Scientist: The target is an addiction module antitoxin from the Terrabacteria group, possibly a single domain of it, and the binder is a nanobody.

Target sequence: MYRVEISPAADRDLEKLKSRIRMQDFEQLRNAVRSLAEEPRPRGVRKIRGTKKAYRIRVGNYRVVYDVYDSDNLVLILQIARRSETTYRQ

Starting nanobody: EVQLVESGGGVVQPGRSLRLSCAASGFFFSFSEMHWVRQAPGKGLEWIGNIDQGGSTEYNPSLKSLVTISRDDSTNTLYLQMNSLRAEDTAIYYCARLLFKHGNHSYWGKGTLVTVSS

Predicted structure:
């Protein structure tokens, strides 16, 4: 079972979203992030081109970008953004 | 601003129980794994346990029969229940959000003192 850590950048992303996001969508994001602990590469995951360990998942109108450190059993959440945004942090 | 504020400490008699609280703000508590750590006078930090985003707990094996960690995501509050307190449980108790890949961004409370004394 993997540990899930929220990066400082993802903390800032969540702070920006909290005033604009519906409670149901926020719960979906939370549940999706928690589920990465049991399965870091769920169905529908996409590996991010040009990286060794970065992935993204779609959660409703949002995407979650994260690194997987298999040797540490760790998922690091890097970005949470609305899907219409093209931002990807390296 | 991230803040973690512990409360519930004080002087208690041996054999009694005590529940500590930690109020969290400035980050998304429900997305975070949280930890309790204590430091007895003149000793190093001793990890008590953690609770993950789904409510699953892990404990220091030497303490697991004496402590219970819980969380309330609706109030952003972390709890530590301690039972059958003894003098060796006298310590400052900290709640913490520990980050392994960004350790310099880990957040610690100021701690709450528990003194177990007759």
């Amino acid at each position: 079972m993997y540990r899930v850590e929220i990066s400082p950048a993802a903390d800032r992303d969540l702070e920006k979203l909290k005033s604009r996001i519906r409670m149901q969508d926020f719960e979906q994001l939370r549940n999706a992030v928690r589920s990465l602990a049991e399965e870091p590469r769920p169905r529908g995951v996409r590996k991010i081109r040009g990286t060794k360990k970065a992935y993204r998942i779609r959660v409703g109108n949002y995407r979650v970008v994260y690194d997987v450190y298999d040797s540490d059993n760790l998922v690091l959440i890097l970005q949470i953004a609305r899907r219409s945004e093209t931002t990807y942090r390296q | 601003e991230v803040q973690l504020v512990e409360s519930g400490g004080g002087v208690v008699q041996p054999g009694r129980s005590l529940r500590l609280s930690c109020a969290a703000s400035g980050f998304f508590f429900s997305f975070s794994e949280m930890h309790w750590v204590r430091q007895a006078p003149g000793k190093g930090l001793e990890w008590i346990g953690n609770i993950d985003q789904g409510g699953s707990t892990e404990y220091n094996p030497s303490l697991k029969s004496l402590v219970t960690i819980s969380r309330d995501d609706s109030t952003n509050t972390l709890y530590l229940q301690m039972n059958s307190l003894r003098a060796e449980d006298t310590a400052i108790y900290y709640c913490a959000r520990l980050l392994f890949k960004h350790g310099n961004h880990s957040y610690w409370g100021k701690g709450t003192l528990v003194t177990v004394s007759s």

Where do they meet?

Colleague: At a site spanning helices and strands. The target's helices offer a hydrophobic patch around Leu14, Phe26 and Val33, bordered by Asp11 and Arg30. Its strands contribute Arg3 through Ile6, along with Tyr69, Leu74 and Leu76. All structures and outcomes here are computed, not measured. Numbering runs sequentially along each chain, without an antibody scheme.

Scientist: Each candidate is built from, and compared with, the best so far, which we'll call the working design. What does Phe28→Pro do in the binder's CDR1 loop?

Colleague: It makes a poorer predicted binder. Phe28 lies against the target's Leu14, Lys18 and Phe26, and with proline the model finds no reliable placement for the nanobody. Proline offers less hydrophobic surface and restricts the backbone, and either could be responsible. Phe28 stays.

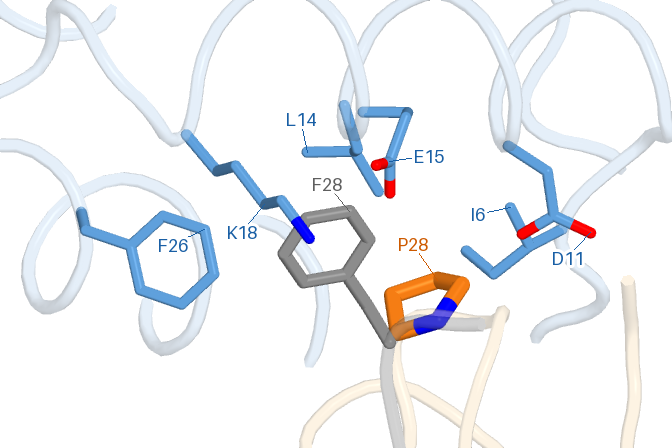
Phe28→Pro laid onto the earlier design's pose, with the old side chain gray, the new one orange, and target residues including Leu14, Lys18 and Phe26 blue. Only one of the repeated predictions is pictured each time, with dashes for its possible hydrogen bonds; the text follows the consensus of the predictions, so the two can differ.

Scientist: What about Asp52→Asn, in CDR2?

Colleague: The predicted effect is positive, and Asn52 enters the working design. Aspartate has no consistent contact, and asparagine only grazes the target's Met1, so contacts explain little. The change removes a negative charge while keeping nearly the same shape, which may suit the rim of this interface.

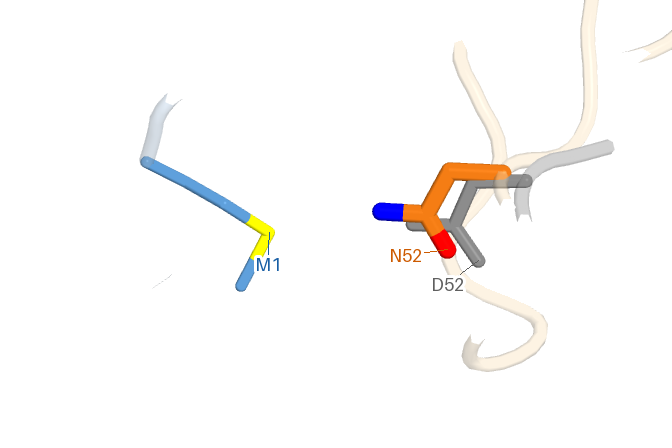
Asp52→Asn beside the target's Met1.

Scientist: And Lys101→Trp, in CDR3?

Colleague: That candidate is far less likely to bind, by the model, and is set aside. Lys101 rests on the target's Tyr69, Leu74 and Leu76, forms a salt bridge with Asp72, and makes a backbone hydrogen bond to Glu5. Tryptophan yields no dependable complex. Its rigid double ring may not fit where the flexible lysine does.

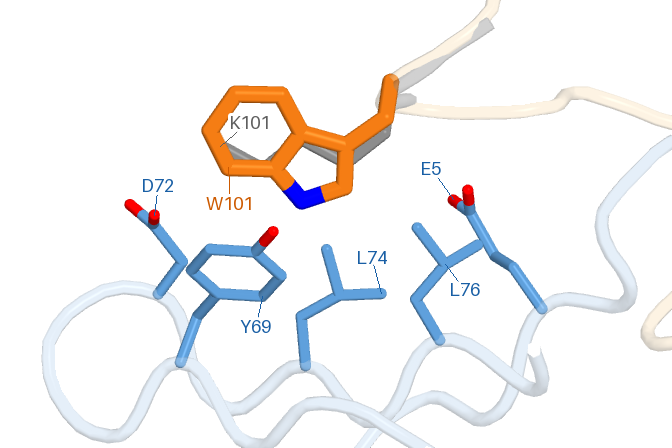
Lys101→Trp with the target's Glu5, Tyr69, Asp72, Leu74 and Leu76.

Scientist: How does Leu98→Ser fare in the same loop?

Colleague: It is a much poorer predicted binder, so leucine remains. Leu98 only brushes the target's Glu5, yet with serine the nanobody's position becomes uncertain. So faint a contact doesn't account for that. Perhaps leucine supports the shape of CDR3 in a way that a small polar residue cannot.

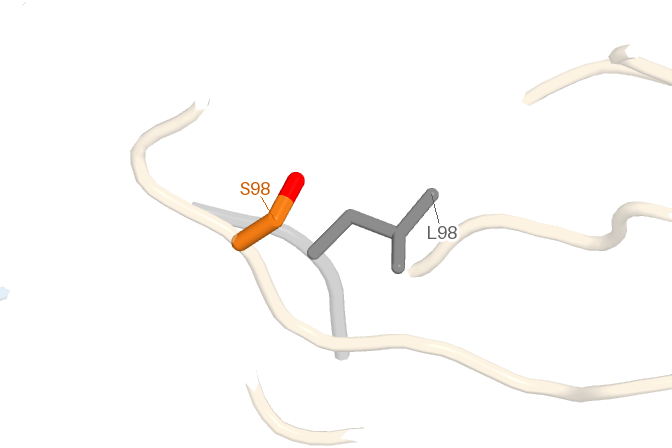
Leu98→Ser, with no target residue near enough to be drawn.

Scientist: Suppose Phe28→Leu and Lys101→Tyr come together.

Colleague: The predicted effect is about neutral, and the working design stands. Leu28 keeps phenylalanine's contacts with the target's Leu14, Lys18 and Phe26, though not the one with Glu15. Tyr101 keeps the backbone bond to Glu5 and the packing against Tyr69 and Leu76, but gives up Leu74 and the Asp72 salt bridge. Meanwhile, the binder's His102 leaves the target's Leu76, meets Ser7 and gains a backbone bond to Glu5. Gains and losses may cancel, but the two changes can't be judged separately here.

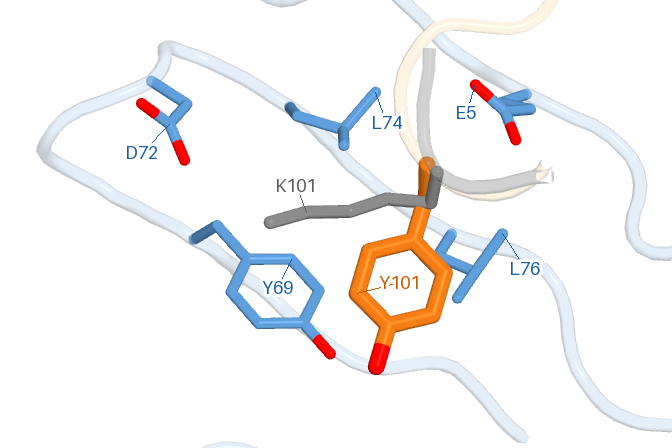
Lys101→Tyr with the target's Glu5, Tyr69, Asp72, Leu74 and Leu76.

Scientist: What happens with Ser30→Phe in CDR1 plus Phe100→Tyr in CDR3?

Colleague: The predicted effect is strongly negative, and neither is kept. Ser30 sits against the target's Arg30, and Phe100 makes a backbone hydrogen bond to Glu5. With both changed, the model settles on no convincing arrangement. A large ring at 30 might crowd Arg30, or the added hydroxyl at 100 might be hard to accommodate, but the pair doesn't tell us which.

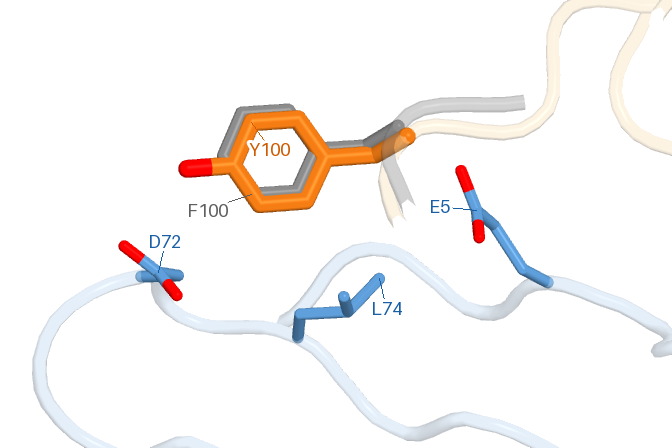
Phe100→Tyr near the target's Glu5, Asp72 and Leu74.

Scientist: And Ser32→Tyr in CDR1 plus Phe100→Ile?

Colleague: This is a far better predicted binder, and both changes join the working design. Ser32 has no stable partner, whereas Tyr32 packs against the target's Ile6 and Leu14 and hydrogen-bonds to Asp11. A ring tipped with a hydroxyl suits a hydrophobic patch next to a carboxylate. Ile100 preserves the backbone bond to Glu5.

Elsewhere, the binder's Gln53 gains contact with the target's Val33, and the binder's Leu99 with Pro8. The binder's Phe28, Phe31 and His102 lose touch with Glu15, Ile6 and Leu76, respectively. Tyr32's new contacts are a plausible contribution, but neither change appears alone, so the credit belongs to the pair.

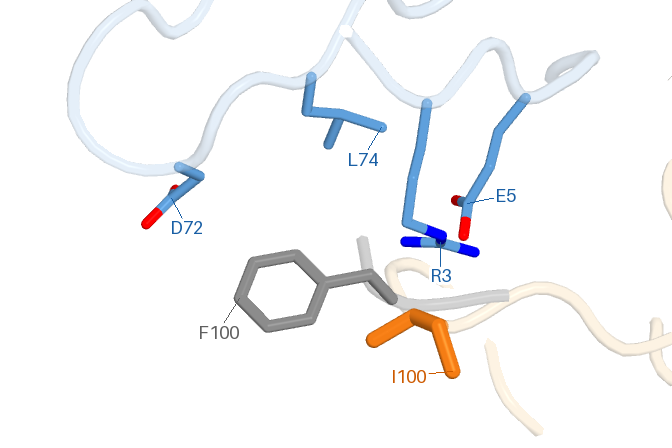
Phe100→Ile near the target's Arg3, Glu5, Asp72 and Leu74.

Scientist: What does Lys101→Tyr do by itself on this working design?

Colleague: By the model, it makes binding less likely, so Lys101 stays. Both residues lie against the target's Tyr69 and Leu74, and tyrosine even adds a backbone bond to Glu5 in this comparison. The contacts therefore don't explain the decline. Lysine's charge or flexibility may help near the acidic Glu5 and Asp72. The earlier neutral result involves a different background and an accompanying change.

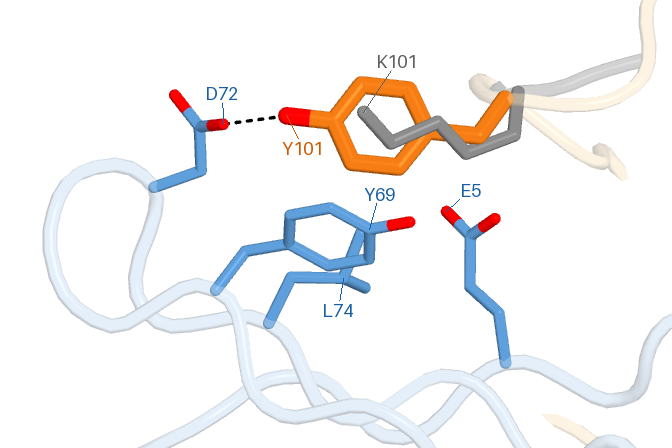
Lys101→Tyr with the target's Glu5, Tyr69, Asp72 and Leu74.

Scientist: How about Leu99→Ile, also in CDR3?

Colleague: The result is a poorer predicted binder, and leucine is retained. Leu99 fits against the target's Glu5 and Pro8, while isoleucine only skims Glu5 and Ile6. The two are the same size, but isoleucine branches nearer the backbone, which probably puts its bulk where it meets this surface less well.

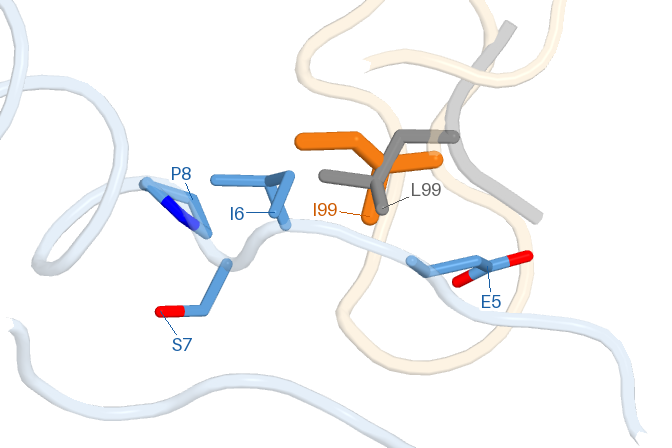
Leu99→Ile alongside the target's Glu5, Ile6, Ser7 and Pro8.

Scientist: And Phe28→Ile?

Colleague: Its predicted effect is negative, so Phe28 remains. Isoleucine still reaches the target's Leu14, Lys18 and Phe26. Farther away, the binder's Ile100 gains contact with the target's Arg3, while the binder's Gln53 loses a backbone hydrogen bond to Arg34. A side chain that branches next to the backbone may cover the helical patch less well, though the unchanged partners at 28 leave that uncertain.

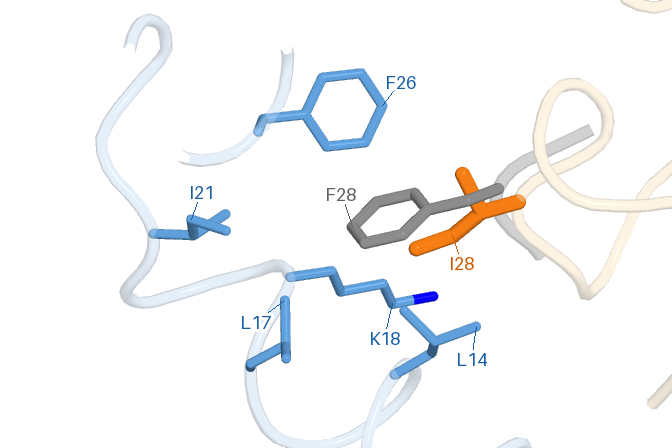
Phe28→Ile with the target's Leu14, Leu17, Lys18, Ile21 and Phe26.

Scientist: What comes of pairing Phe31→Val in CDR1 with Leu99→Arg?

Colleague: Binding becomes far less likely, by the model, and both are dropped. Phe31 nestles among the target's Leu14, Phe26, Leu29, Arg30 and Val33, while Leu99 covers Glu5 and Pro8. The candidate has no trustworthy bound structure. Valine probably underfills the space around 31, and arginine brings length and charge to a spot that leucine suits. Either or both could do the damage.

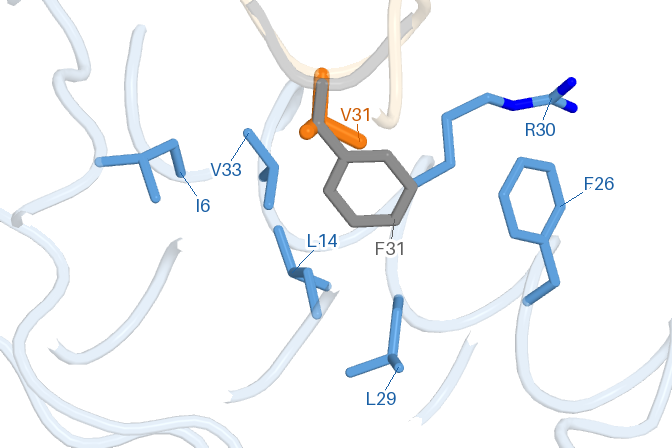
Phe31→Val laid onto the earlier design's pose, among the target's Ile6, Leu14, Phe26, Leu29, Arg30 and Val33.

Scientist: Back in CDR2, what about Asn52→Tyr?

Colleague: That gives a much poorer predicted binder, so Asn52 stays. Tyrosine trades a glancing contact with the target's Met1 for packing against Arg3, and the binder's Gln53 loses its backbone bond to Arg34. The ring may push the loop out of position, costing more than the new contact returns.

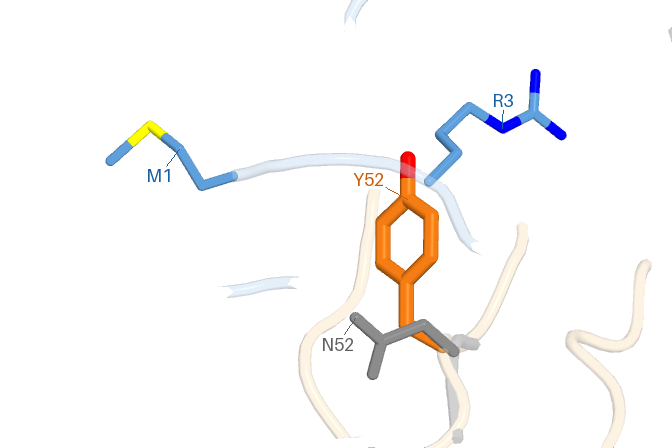
Asn52→Tyr beside the target's Met1 and Arg3.

Scientist: What if Phe28→Pro is combined with His105→Gly in CDR3?

Colleague: The predicted effect is sharply negative, and neither change is carried forward. Phe28 covers the target's Leu14, Lys18 and Phe26, and His105 leans on Pro8. With both replaced, the model cannot place the nanobody with any certainty. Proline alone is already unfavorable in the starting design, and glycine leaves no side chain to meet Pro8, though its share of the loss is unknown.

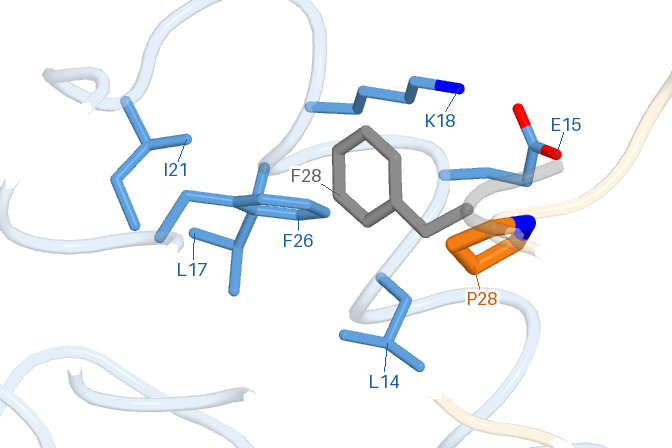
Phe28→Pro with the target's Leu14, Glu15, Leu17, Lys18, Ile21 and Phe26.

Scientist: And Gly54→Ile, in CDR2?

Colleague: The model rates it less likely to bind, and glycine is kept. Gly54 hardly reaches the target's Arg34, whereas isoleucine presses against Met1, Arg34 and Glu38, so added contact is no guide here. Glycine may allow a turn that isoleucine strains, and the largely charged surroundings may offer little to a hydrophobic side chain.

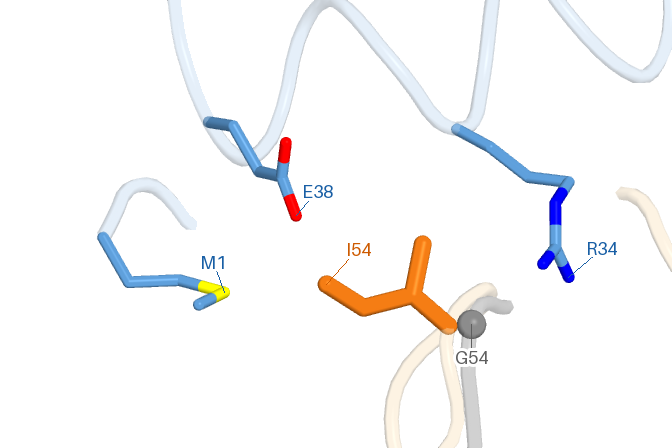
Gly54→Ile with the target's Met1, Arg34 and Glu38.

Scientist: How does His102→Tyr fare in CDR3?

Colleague: It gives a better predicted binder, and Tyr102 enters the working design. Histidine rests on the target's Pro8, while tyrosine keeps that contact and also reaches Leu76. The larger ring probably helps by spanning these two hydrophobic residues, one on a helix and one on a strand.

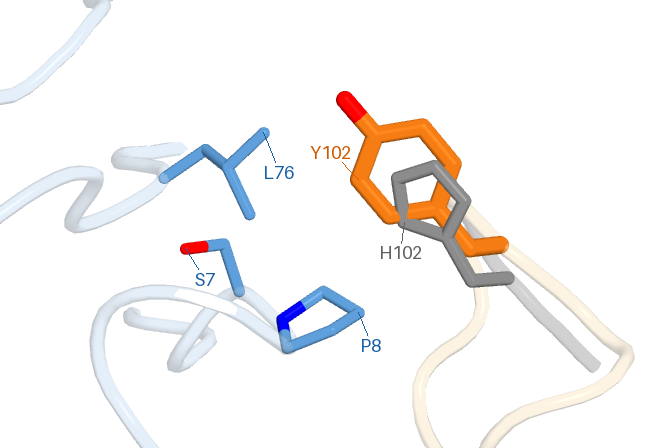
His102→Tyr with the target's Ser7, Pro8 and Leu76.

Scientist: What about Tyr32→Trp?

Colleague: That candidate is far less likely to bind, by the model, so Tyr32 stays. Tryptophan lies against the target's Ile6 and Asp11, but loses tyrosine's Leu14 contact and its hydrogen bond to Asp11. Elsewhere, the binder's Phe31 gains contact with Ile6, and its Ile100 with Glu5. The binder's Glu33 no longer sits close to the like-charged Glu5, but Lys101 loses a backbone bond to that residue. The bulkier ring, lacking a hydroxyl, probably can't satisfy Leu14 and Asp11 at once.

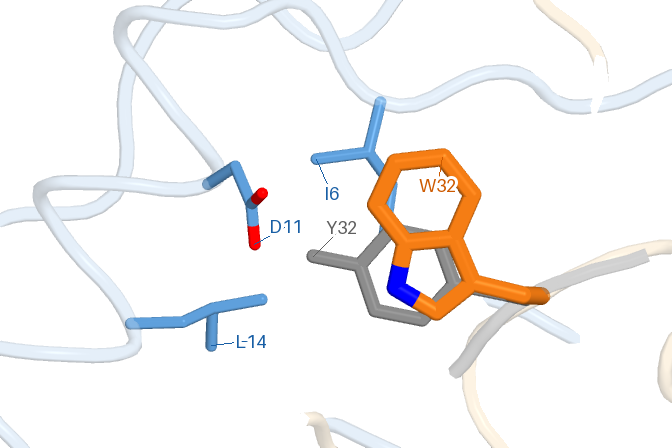
Tyr32→Trp with the target's Ile6, Asp11 and Leu14.

Scientist: Which design comes out best overall?

Colleague: The one carrying Ser32→Tyr, Asp52→Asn, Phe100→Ile and His102→Tyr. It is a far better predicted binder than the start, and the model is confident of its interface.

Final nanobody: EVQLVESGGGVVQPGRSLRLSCAASGFFFSFYEMHWVRQAPGKGLEWIGNINQGGSTEYNPSLKSLVTISRDDSTNTLYLQMNSLRAEDTAIYYCARLLIKYGNHSYWGKGTLVTVSS

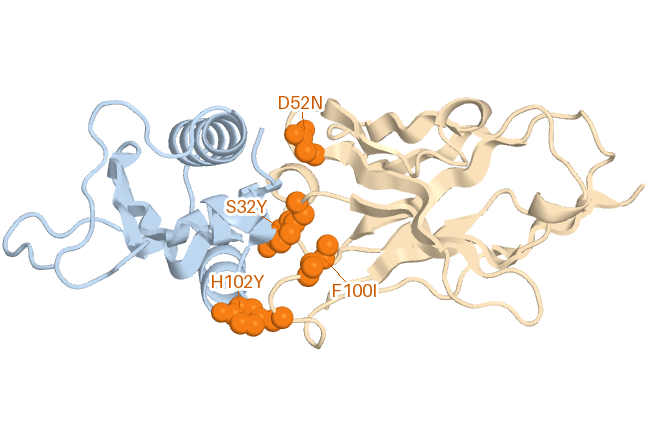
The whole final complex, with the target pale blue, the binder pale orange, and the side chains that differ from the start as orange spheres.

Scientist: So what does this target want from a binder?

Colleague: The predictions favor aromatic side chains in CDR1 over the target's helical patch: Phe28 and Phe31 around Leu14 and Phe26, with Tyr32 covering Ile6 and Leu14 while bonding to Asp11. In CDR3 they favor Leu99, Tyr102 and His105 around the target's Pro8, with the tyrosine extending to Leu76. The binder's Ile100 and Lys101 make backbone bonds to Glu5, and the flexible lysine lies along Tyr69 and Leu74. The modelled interface also keeps salt bridges from the binder's Glu33 and Arg97 to the target's Arg3 and Asp11, and a hydrogen bond from the binder's Gln53 to the backbone of Val4.

At the rim, the predictions favor a small neutral residue at binder position 52 and glycine at 54, and they prefer leucine to serine at 98 despite its faint contact. They disfavor proline at 28, isoleucine at 28 or 99, tryptophan at 32 or 101, and added bulk in CDR2, even when it touches more of the target.